Mutating a nanobody against a KTSC domain-containing protein

The target is a KTSC domain-containing protein, shown here as this sequence: MPLASTPASLSAAQARAESIGYLALAYTGKRLLLQIRHSATGHYIGTADDDGPVSRESVEYFRSHQAANHALTTGRWQQRLEP

The starting binder is a nanobody, numbered sequentially rather than by an antibody scheme: QVQLQESGGGLVQPGSSLRLSCAASGFTFDKYAMHWVRQAPGKGPEWVSIIMANGSITNYATSVKGRFSISRDNPSKTLYLQMNSLRPEDSAVYYCARGLSRYEIFIDPHEFAKYRGQGTQVTVSS

Predicted starting complex, target first:
Amino acid sequence: MPLASTPASLSAAQARAESIGYLALAYTGKRLLLQIRHSATGHYIGTADDDGPVSRESVEYFRSHQAANHALTTGRWQQRLEP
Amino acid sequence: QVQLQESGGGLVQPGSSLRLSCAASGFTFDKYAMHWVRQAPGKGPEWVSIIMANGSITNYATSVKGRFSISRDNPSKTLYLQMNSLRPEDSAVYYCARGLSRYEIFIDPHEFAKYRGQGTQVTVSS
Repeated sequence: MPLASTPASLSAAQARAESIGYLALAYTGKRLLLQIRHSATGHYIGTADDDGPVSRESVEYFRSHQAANHALTTGRWQQRLEP
Repeated sequence: QVQLQESGGGLVQPGSSLRLSCAASGFTFDKYAMHWVRQAPGKGPEWVSIIMANGSITNYATSVKGRFSISRDNPSKTLYLQMNSLRPEDSAVYYCARGLSRYEIFIDPHEFAKYRGQGTQVTVSS
């Protein structure tokens, strides 16, 4: 039986399959596409809305946009499970 | 410039309650998510709670869920943390911190020092 989901409720695996931020959805209810973000600490896989950053989804920080993008497209990154 | 000032800490016995306040100025308070973060001696910062800019969504670390309650009063530009059933392991300096947006749910470690107050000490001991 497939799990009935609302816009605000997906598993981490389901969110990754749809290329959306698991934490962003779980903690804000927003379905936001994964993208490469940058902070003073480094590059990360995260989400943002029109107001600014929303979530950091990857455990890893990456030294460049290209490294983060490679991790995103190959799936070689760890999903954070809490804020 | 962003200014945050925590208050309400103190020395209390286990099982006591405290209410922390955070007075904000120098920015549009209702446009930012706000956080409480605590730091015990010799430990890194530990996220405690978050509240969204309009107060609509709150979340808590597992260690405090059910005992602590975050709230905000946007007209008075004040953030609160009600702490009930305090335990010795809750002893720490408590900081309020501003997020970078309305819905930000993480605080980048490098940005934490820029958008926080000086902290208020909470000590729970018998």

Nothing here has been tested at the bench, and all structures and effects on binding are a model's predictions.

The first candidate carries R102S, in the binder's CDR3 loop, and ranks level with the starting design. The arginine lies against target D51, forming a salt bridge through its side chain and a hydrogen bond through its backbone. Serine keeps the backbone bond and replaces the salt bridge with a hydrogen bond, while binder E104 loses touch with target P53. The positive charge appears dispensable. The starting design remains the running best.

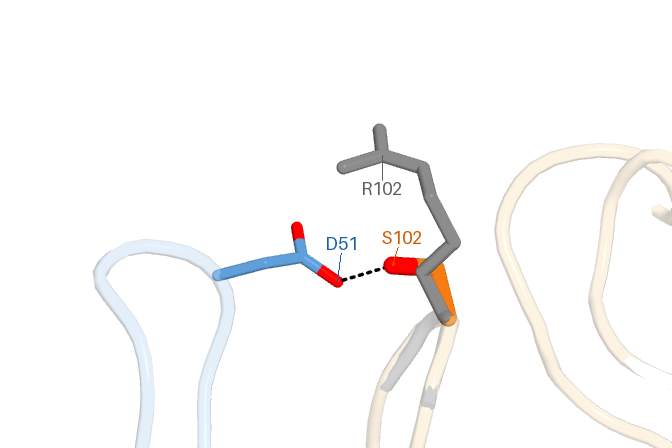
R102S beside target D51, with the old side chain in gray, the new one in orange and the target in blue. The close-ups each come from a single predicted structure, whose polar contacts are dashed; some don't hold up in repeat predictions, and the text doesn't count them.

D108P, farther along CDR3, is expected to hurt binding. The aspartate rests against target S39 and hydrogen-bonds to target S39, T41 and Y61, whose hydroxyl groups are natural partners for a carboxylate. Proline has no polar side chain and makes no lasting contact with the target. The missing bonds probably explain the drop, although proline's constraint on the backbone could contribute.

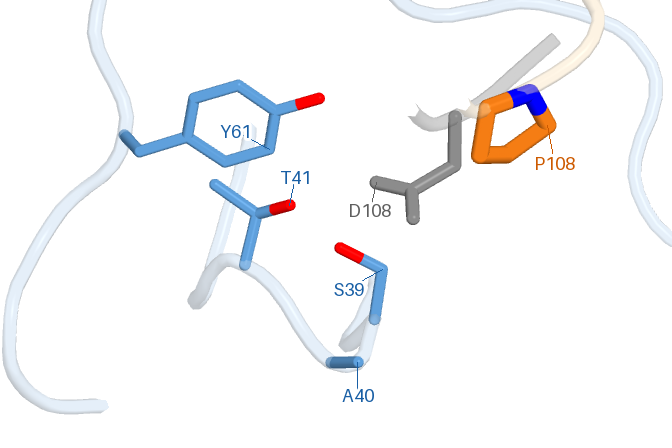
D108P with target S39, A40, T41 and Y61.

With R102K, predicted affinity is essentially unchanged. Lysine still lies against target D51 and keeps the backbone hydrogen bond to it, but forms no salt bridge despite its charge. As with serine, losing the ion pair costs little, which suggests that the backbone interaction may matter more. The running best keeps its arginine.

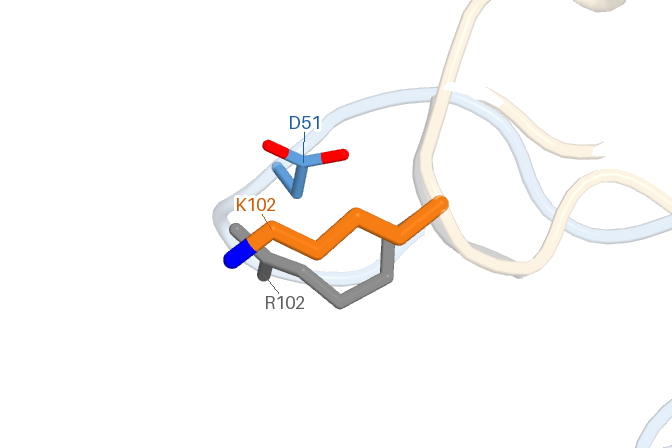
R102K next to target D51.

The candidate I57Y/S101E alters CDR2 and CDR3 together and scores below the running best. Binder I57 sits against target T28, whereas the tyrosine only grazes target Y27. Binder S101 fits against target D51 and G52 and hydrogen-bonds to the backbone of P53; glutamate merely leans on that proline. Its neighbors shift too. Binder L100 leaves target P53, and binder R102 loses its packing and backbone bond with target D51.

New contacts from binder E104, P109 and H110 to target V54, Y61 and T41, respectively, do not compensate. A longer, acidic side chain may be unwelcome beside target D51, but the effects of the two mutations cannot be separated.

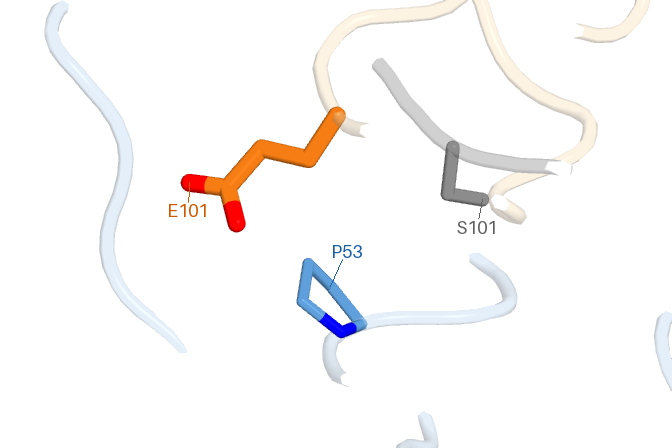
S101E near target P53, with the old binder laid onto the new pose.

S101Q on its own is expected to reduce affinity. Glutamine preserves the serine's contacts and adds hydrogen bonds to target D49 and the backbone of target G52. However, binder R102 loses its backbone bond to target D51, and binder E104 comes away from target P53. The larger side chain seems to gain its bonds at the expense of the surrounding loop's fit, so a mutation has to be judged by its neighbors' contacts as well as its own.

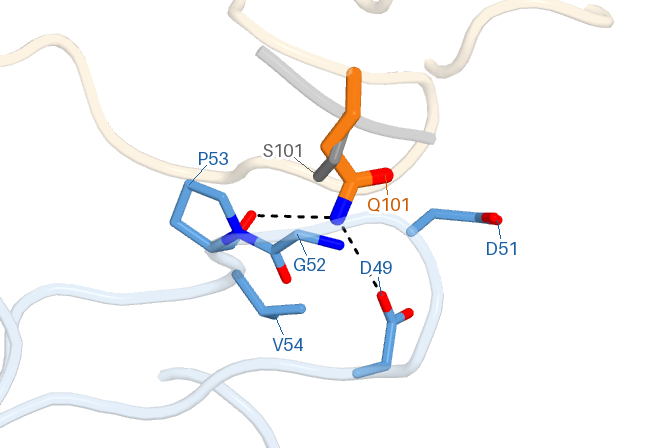
S101Q among target D49, D51, G52, P53 and V54.

D108Y ranks far lower than the running best. The model cannot place this binder on the target with confidence, so the tyrosine's contacts cannot be read. A plausible inference is that a bulky ring does not fit where the short aspartate bonds to target S39, T41 and Y61.

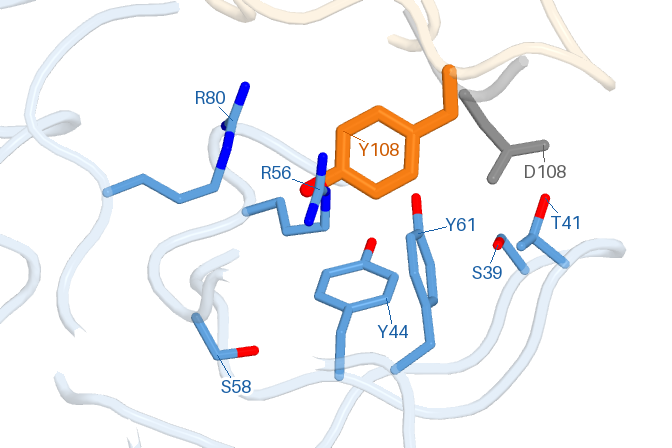
D108Y laid onto the earlier design's pose, near target residues including S39, T41, Y44 and Y61.

F106Y, also in CDR3, is expected neither to help nor to hurt. The phenylalanine nestles among target Y44, V54, S55 and R56, all on strands. Tyrosine keeps only the packing against R56, but gains hydrogen bonds to target R56 and Y61. The exchange of packing for polar contacts looks roughly even, and the mutation is not carried forward.

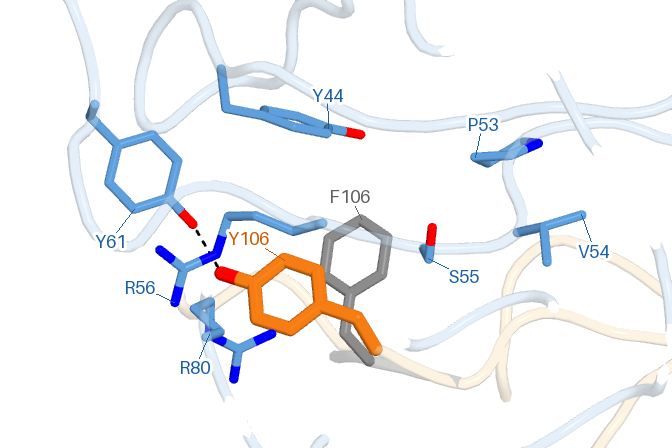
F106Y with target residues including Y44, V54, S55, R56 and Y61.

For S101E/I105M, predicted affinity decreases sharply. In the running best, binder I105 touches target L23 and Y27 on a helix and S55 on a strand, while its backbone hydrogen-bonds to that of target V54. The candidate has no reliable modelled pose to compare with this. S101E has now appeared in two unfavorable pairs, which casts suspicion on it without clearing the methionine.

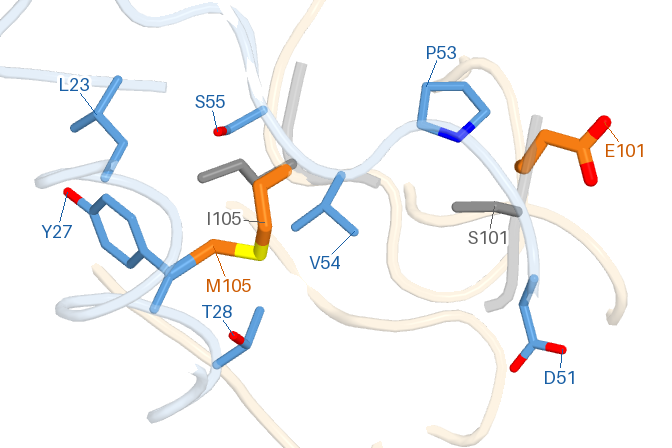
S101E/I105M with target L23, Y27, T28, D51, P53, V54 and S55.

E104W/H110F puts two large nonpolar rings into CDR3 and scores about the same as the running best. Tryptophan takes over the glutamate's contact with target P53, and phenylalanine takes over the histidine's with target A40. Binder D108 no longer packs against target S39. The rings find no additional partners, which may be why they bring no gain, and neither is kept.

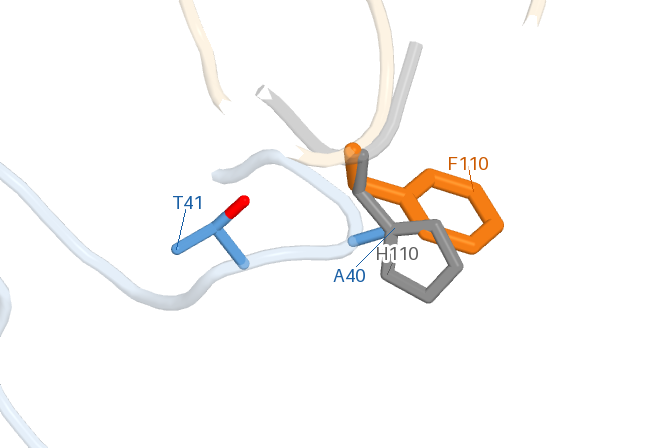
H110F beside target A40 and T41.

The CDR3 mutation Y103H is expected to enhance affinity. Tyrosine lies against target T28, K30 and V54, whereas histidine hydrogen-bonds to target K30 and D49. Its smaller ring can both donate and accept hydrogen bonds, which plausibly suits a site between a lysine and an aspartate.

CDR2 also settles around target Y27: binder M52 and I57 now touch it, and binder N59 gains a hydrogen bond to it. In return, binder I57 leaves target T28 and binder D108 loses its bond to target Y61. This candidate becomes the running best, and Y103H is carried forward.

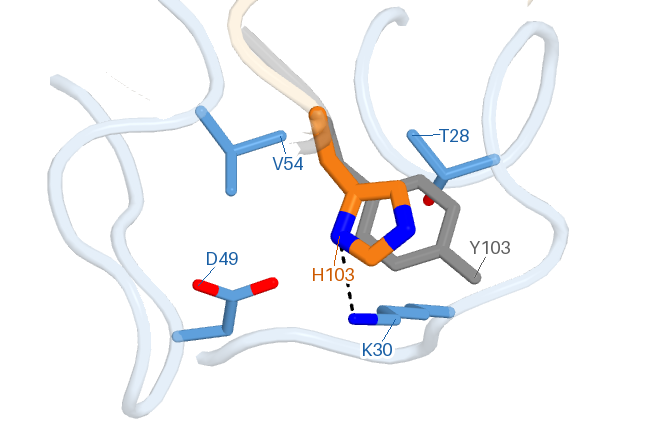
Y103H among target T28, K30, D49 and V54.

Adding D108Q/E111W is expected to hurt. In the running best, binder D108 hydrogen-bonds to target S39 and T41, while binder E111 touches target S39 and A40 and bonds to the latter's backbone. Glutamine only brushes target S39 and P53, tryptophan finds no stable partner, and binder H110 loses a hydrogen bond to target T41. This patch appears to favor the original acidic pair, though either mutation could account for the loss.

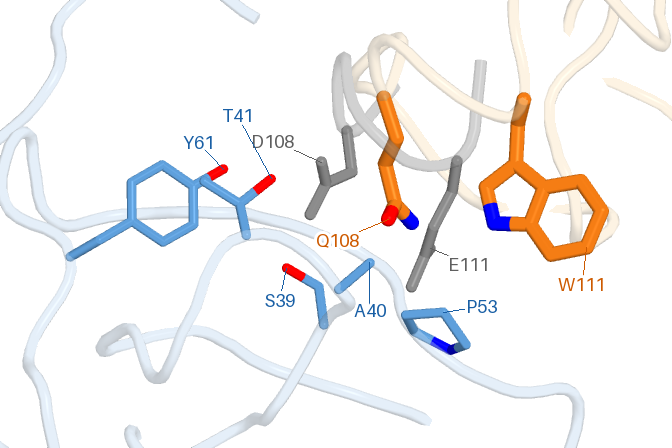
D108Q/E111W with target S39, A40, T41, P53 and Y61.

S101R/I105V scores far below the running best. Arginine touches target P53 but gives up the serine's hydrogen bond and its fit against target D51 and G52. Next door, binder R102 loses its whole hold on target D51. Valine changes less: it no longer reaches target L23 and P83, but keeps Y27, S55 and the backbone bond to V54. Binder F106 gains contact with target V54. The disruption points toward the bulky arginine, although this pair alone cannot establish that.

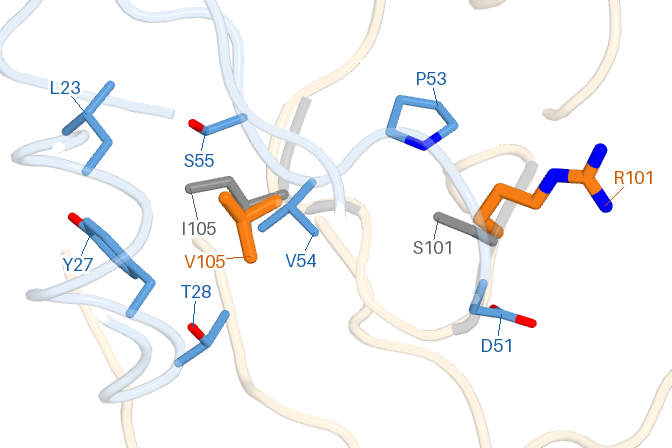
S101R/I105V with target L23, Y27, T28, D51, P53, V54 and S55.

R102H leaves predicted affinity about where it was and is not adopted. Histidine lacks the salt bridge to target D51 but retains the packing and the backbone hydrogen bond. Serine, lysine and histidine are thus all tolerated at this position, and all preserve that bond.

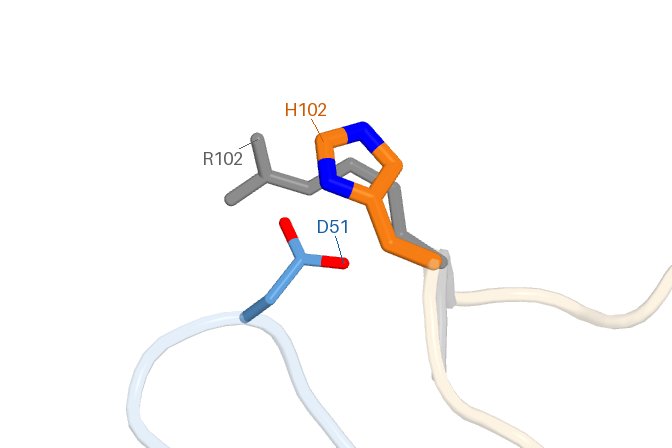
R102H next to target D51.

M52W, in CDR2, is expected to reduce affinity greatly. Methionine lies against target Y27, while tryptophan contacts target T28 instead. Binder I57 also leaves target Y27, and the hydrogen bond from binder N59 moves to that tyrosine's backbone. Even CDR3 shifts, with binder S101 trading its packing against target D51 for P53, and binder H103 coming against D51. The large, rigid ring probably cannot fit where flexible methionine does, and so displaces the binder.

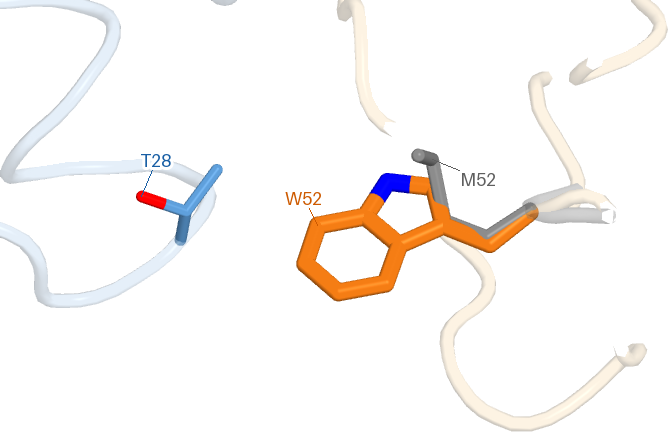
M52W near target T28, with the old binder laid onto the new pose.

With E104Q/I105V, predicted affinity increases markedly. Glutamine touches target P53 just as glutamate did. Valine gives up target L23 and P83 but holds Y27, S55 and the backbone bond to V54. The new contacts arise elsewhere: binder F106 reaches target P53 and V54, and the backbone of binder framework residue T62 hydrogen-bonds to target E82. Binder D108 loses its bond to the backbone of target T41.

Removing a negative charge near target D49 and D51 may ease repulsion, and the shorter valine may let the loop sit closer, but neither mutation is tested alone. The result does strengthen the suspicion that arginine was the problem in S101R/I105V. Both E104Q and I105V join Y103H in the new running best.

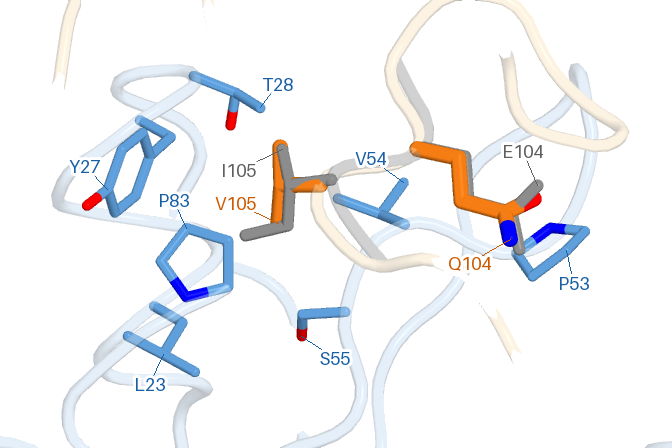
E104Q/I105V with target L23, Y27, T28, P53, V54, S55 and P83.

The CDR3 pair P109F/H110G ranks alongside the running best. Proline only skims target T41 and Y61, and phenylalanine makes no persistent contact. Glycine loses the histidine's packing against target A40, but still hydrogen-bonds to target T41, now through its backbone. That substitute bond may explain the tolerance. Neither mutation is retained.

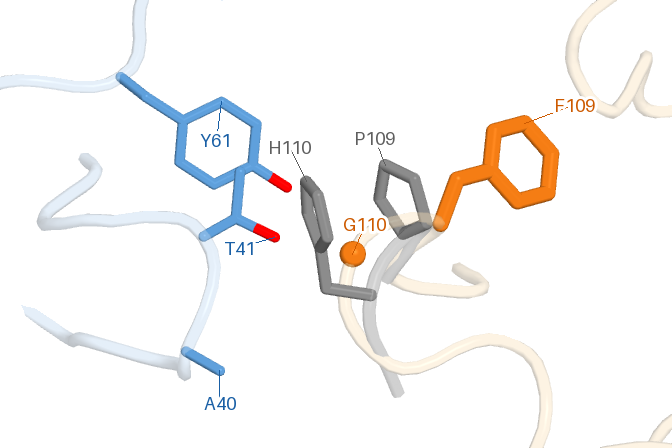
P109F/H110G near target A40, T41 and Y61.

A113F, toward the end of CDR3, makes no appreciable difference to predicted affinity. Neither alanine nor phenylalanine engages the target steadily, so the added hydrophobic surface presumably has nothing there to bury itself against. The running best keeps alanine.

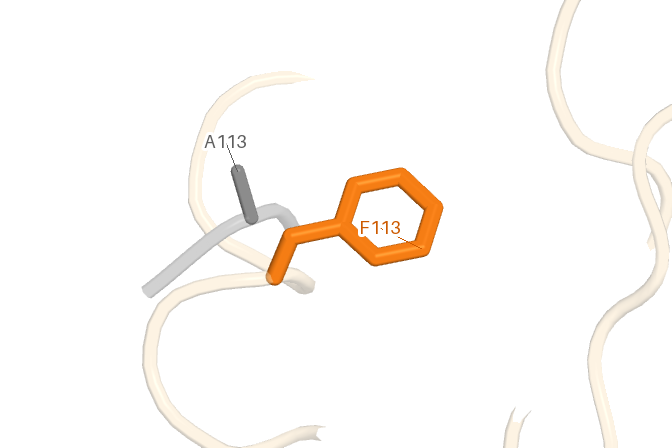
A113F, with no target residue close enough to be drawn.

H103D/F106Q ranks lower than the running best. Aspartate touches target T28 and forms a salt bridge with target K30, but puts a negative charge beside target D49, to which histidine hydrogen-bonded. Glutamine makes only glancing contacts where phenylalanine was seated among target Y44, P53, V54, S55 and R56. Binder V105 gains target P83, but binder I50 loses it, and binder W47 and T62 lose target E82. Charge repulsion and lost aromatic packing are both plausible causes.

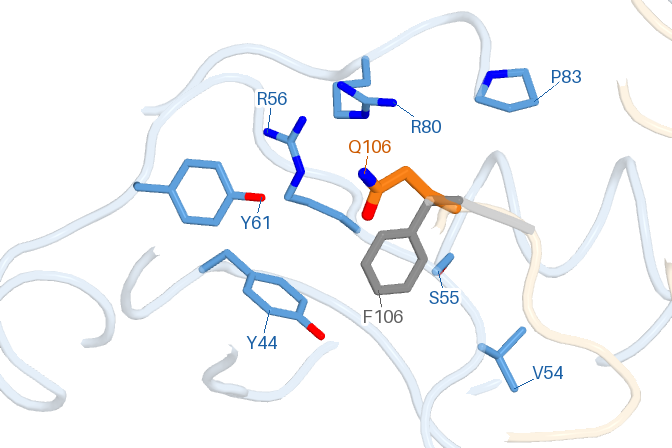
F106Q with target Y44, V54, S55, R56, Y61, R80 and P83.

R102Y/Q104L is expected to reduce affinity. Tyrosine rests against target D51 with neither the salt bridge nor the backbone bond that the tolerated replacements all kept. Leucine touches target V54 as well as P53. Elsewhere, binder H103 swaps its bond to target K30 for contact with T28, binder L100 leaves target P53, and binder T62 loses its bond to target E82. The added packing apparently fails to repay the lost hydrogen bonds, though neither mutation can be blamed alone.

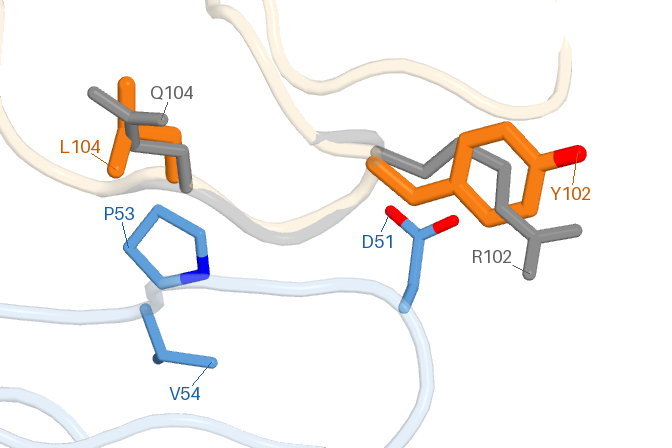
R102Y/Q104L with target D51, P53 and V54.

The best design overall carries Y103H/E104Q/I105V. It ranks far higher than the starting design, and its interface is predicted with confidence.

Its sequence is: QVQLQESGGGLVQPGSSLRLSCAASGFTFDKYAMHWVRQAPGKGPEWVSIIMANGSITNYATSVKGRFSISRDNPSKTLYLQMNSLRPEDSAVYYCARGLSRHQVFIDPHEFAKYRGQGTQVTVSS

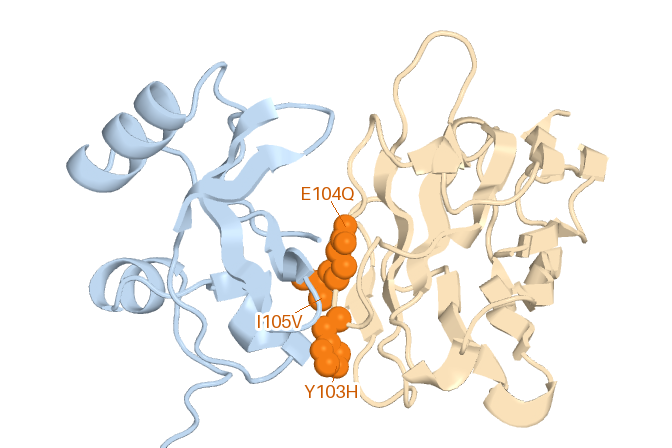
The whole final complex, with the target in pale blue, the binder in pale orange and the side chains that differ from the start as orange spheres.

The predictions favor a binder whose CDR3 closely follows the target from D49 to R56, with backbone hydrogen bonds from binder position 102 to target D51 and from binder position 105 to target V54. Along this loop they favor a small serine at 101, a histidine at 103 to link target K30 and D49, glutamine at 104 together with valine at 105, and an aromatic ring at 106. Position 102 accepts several side chains, all of which preserve its backbone bond.

Beyond that stretch, the favored binder keeps D108 for the hydroxyls of target S39, T41 and Y61, with binder E111 against target S39 and A40. Binder I50, M52, I57 and N59 gather around target Y27, and the framework meets target E82 and P83. Candidates with phenylalanine at binder position 109, 110 or 113 show no predicted gain. The changes to avoid are longer side chains at 101, replacement of D108 and tryptophan at 52, and, on the weaker evidence of paired mutations, an acid at 103, loss of the ring at 106, and tyrosine at 102 with leucine at 104.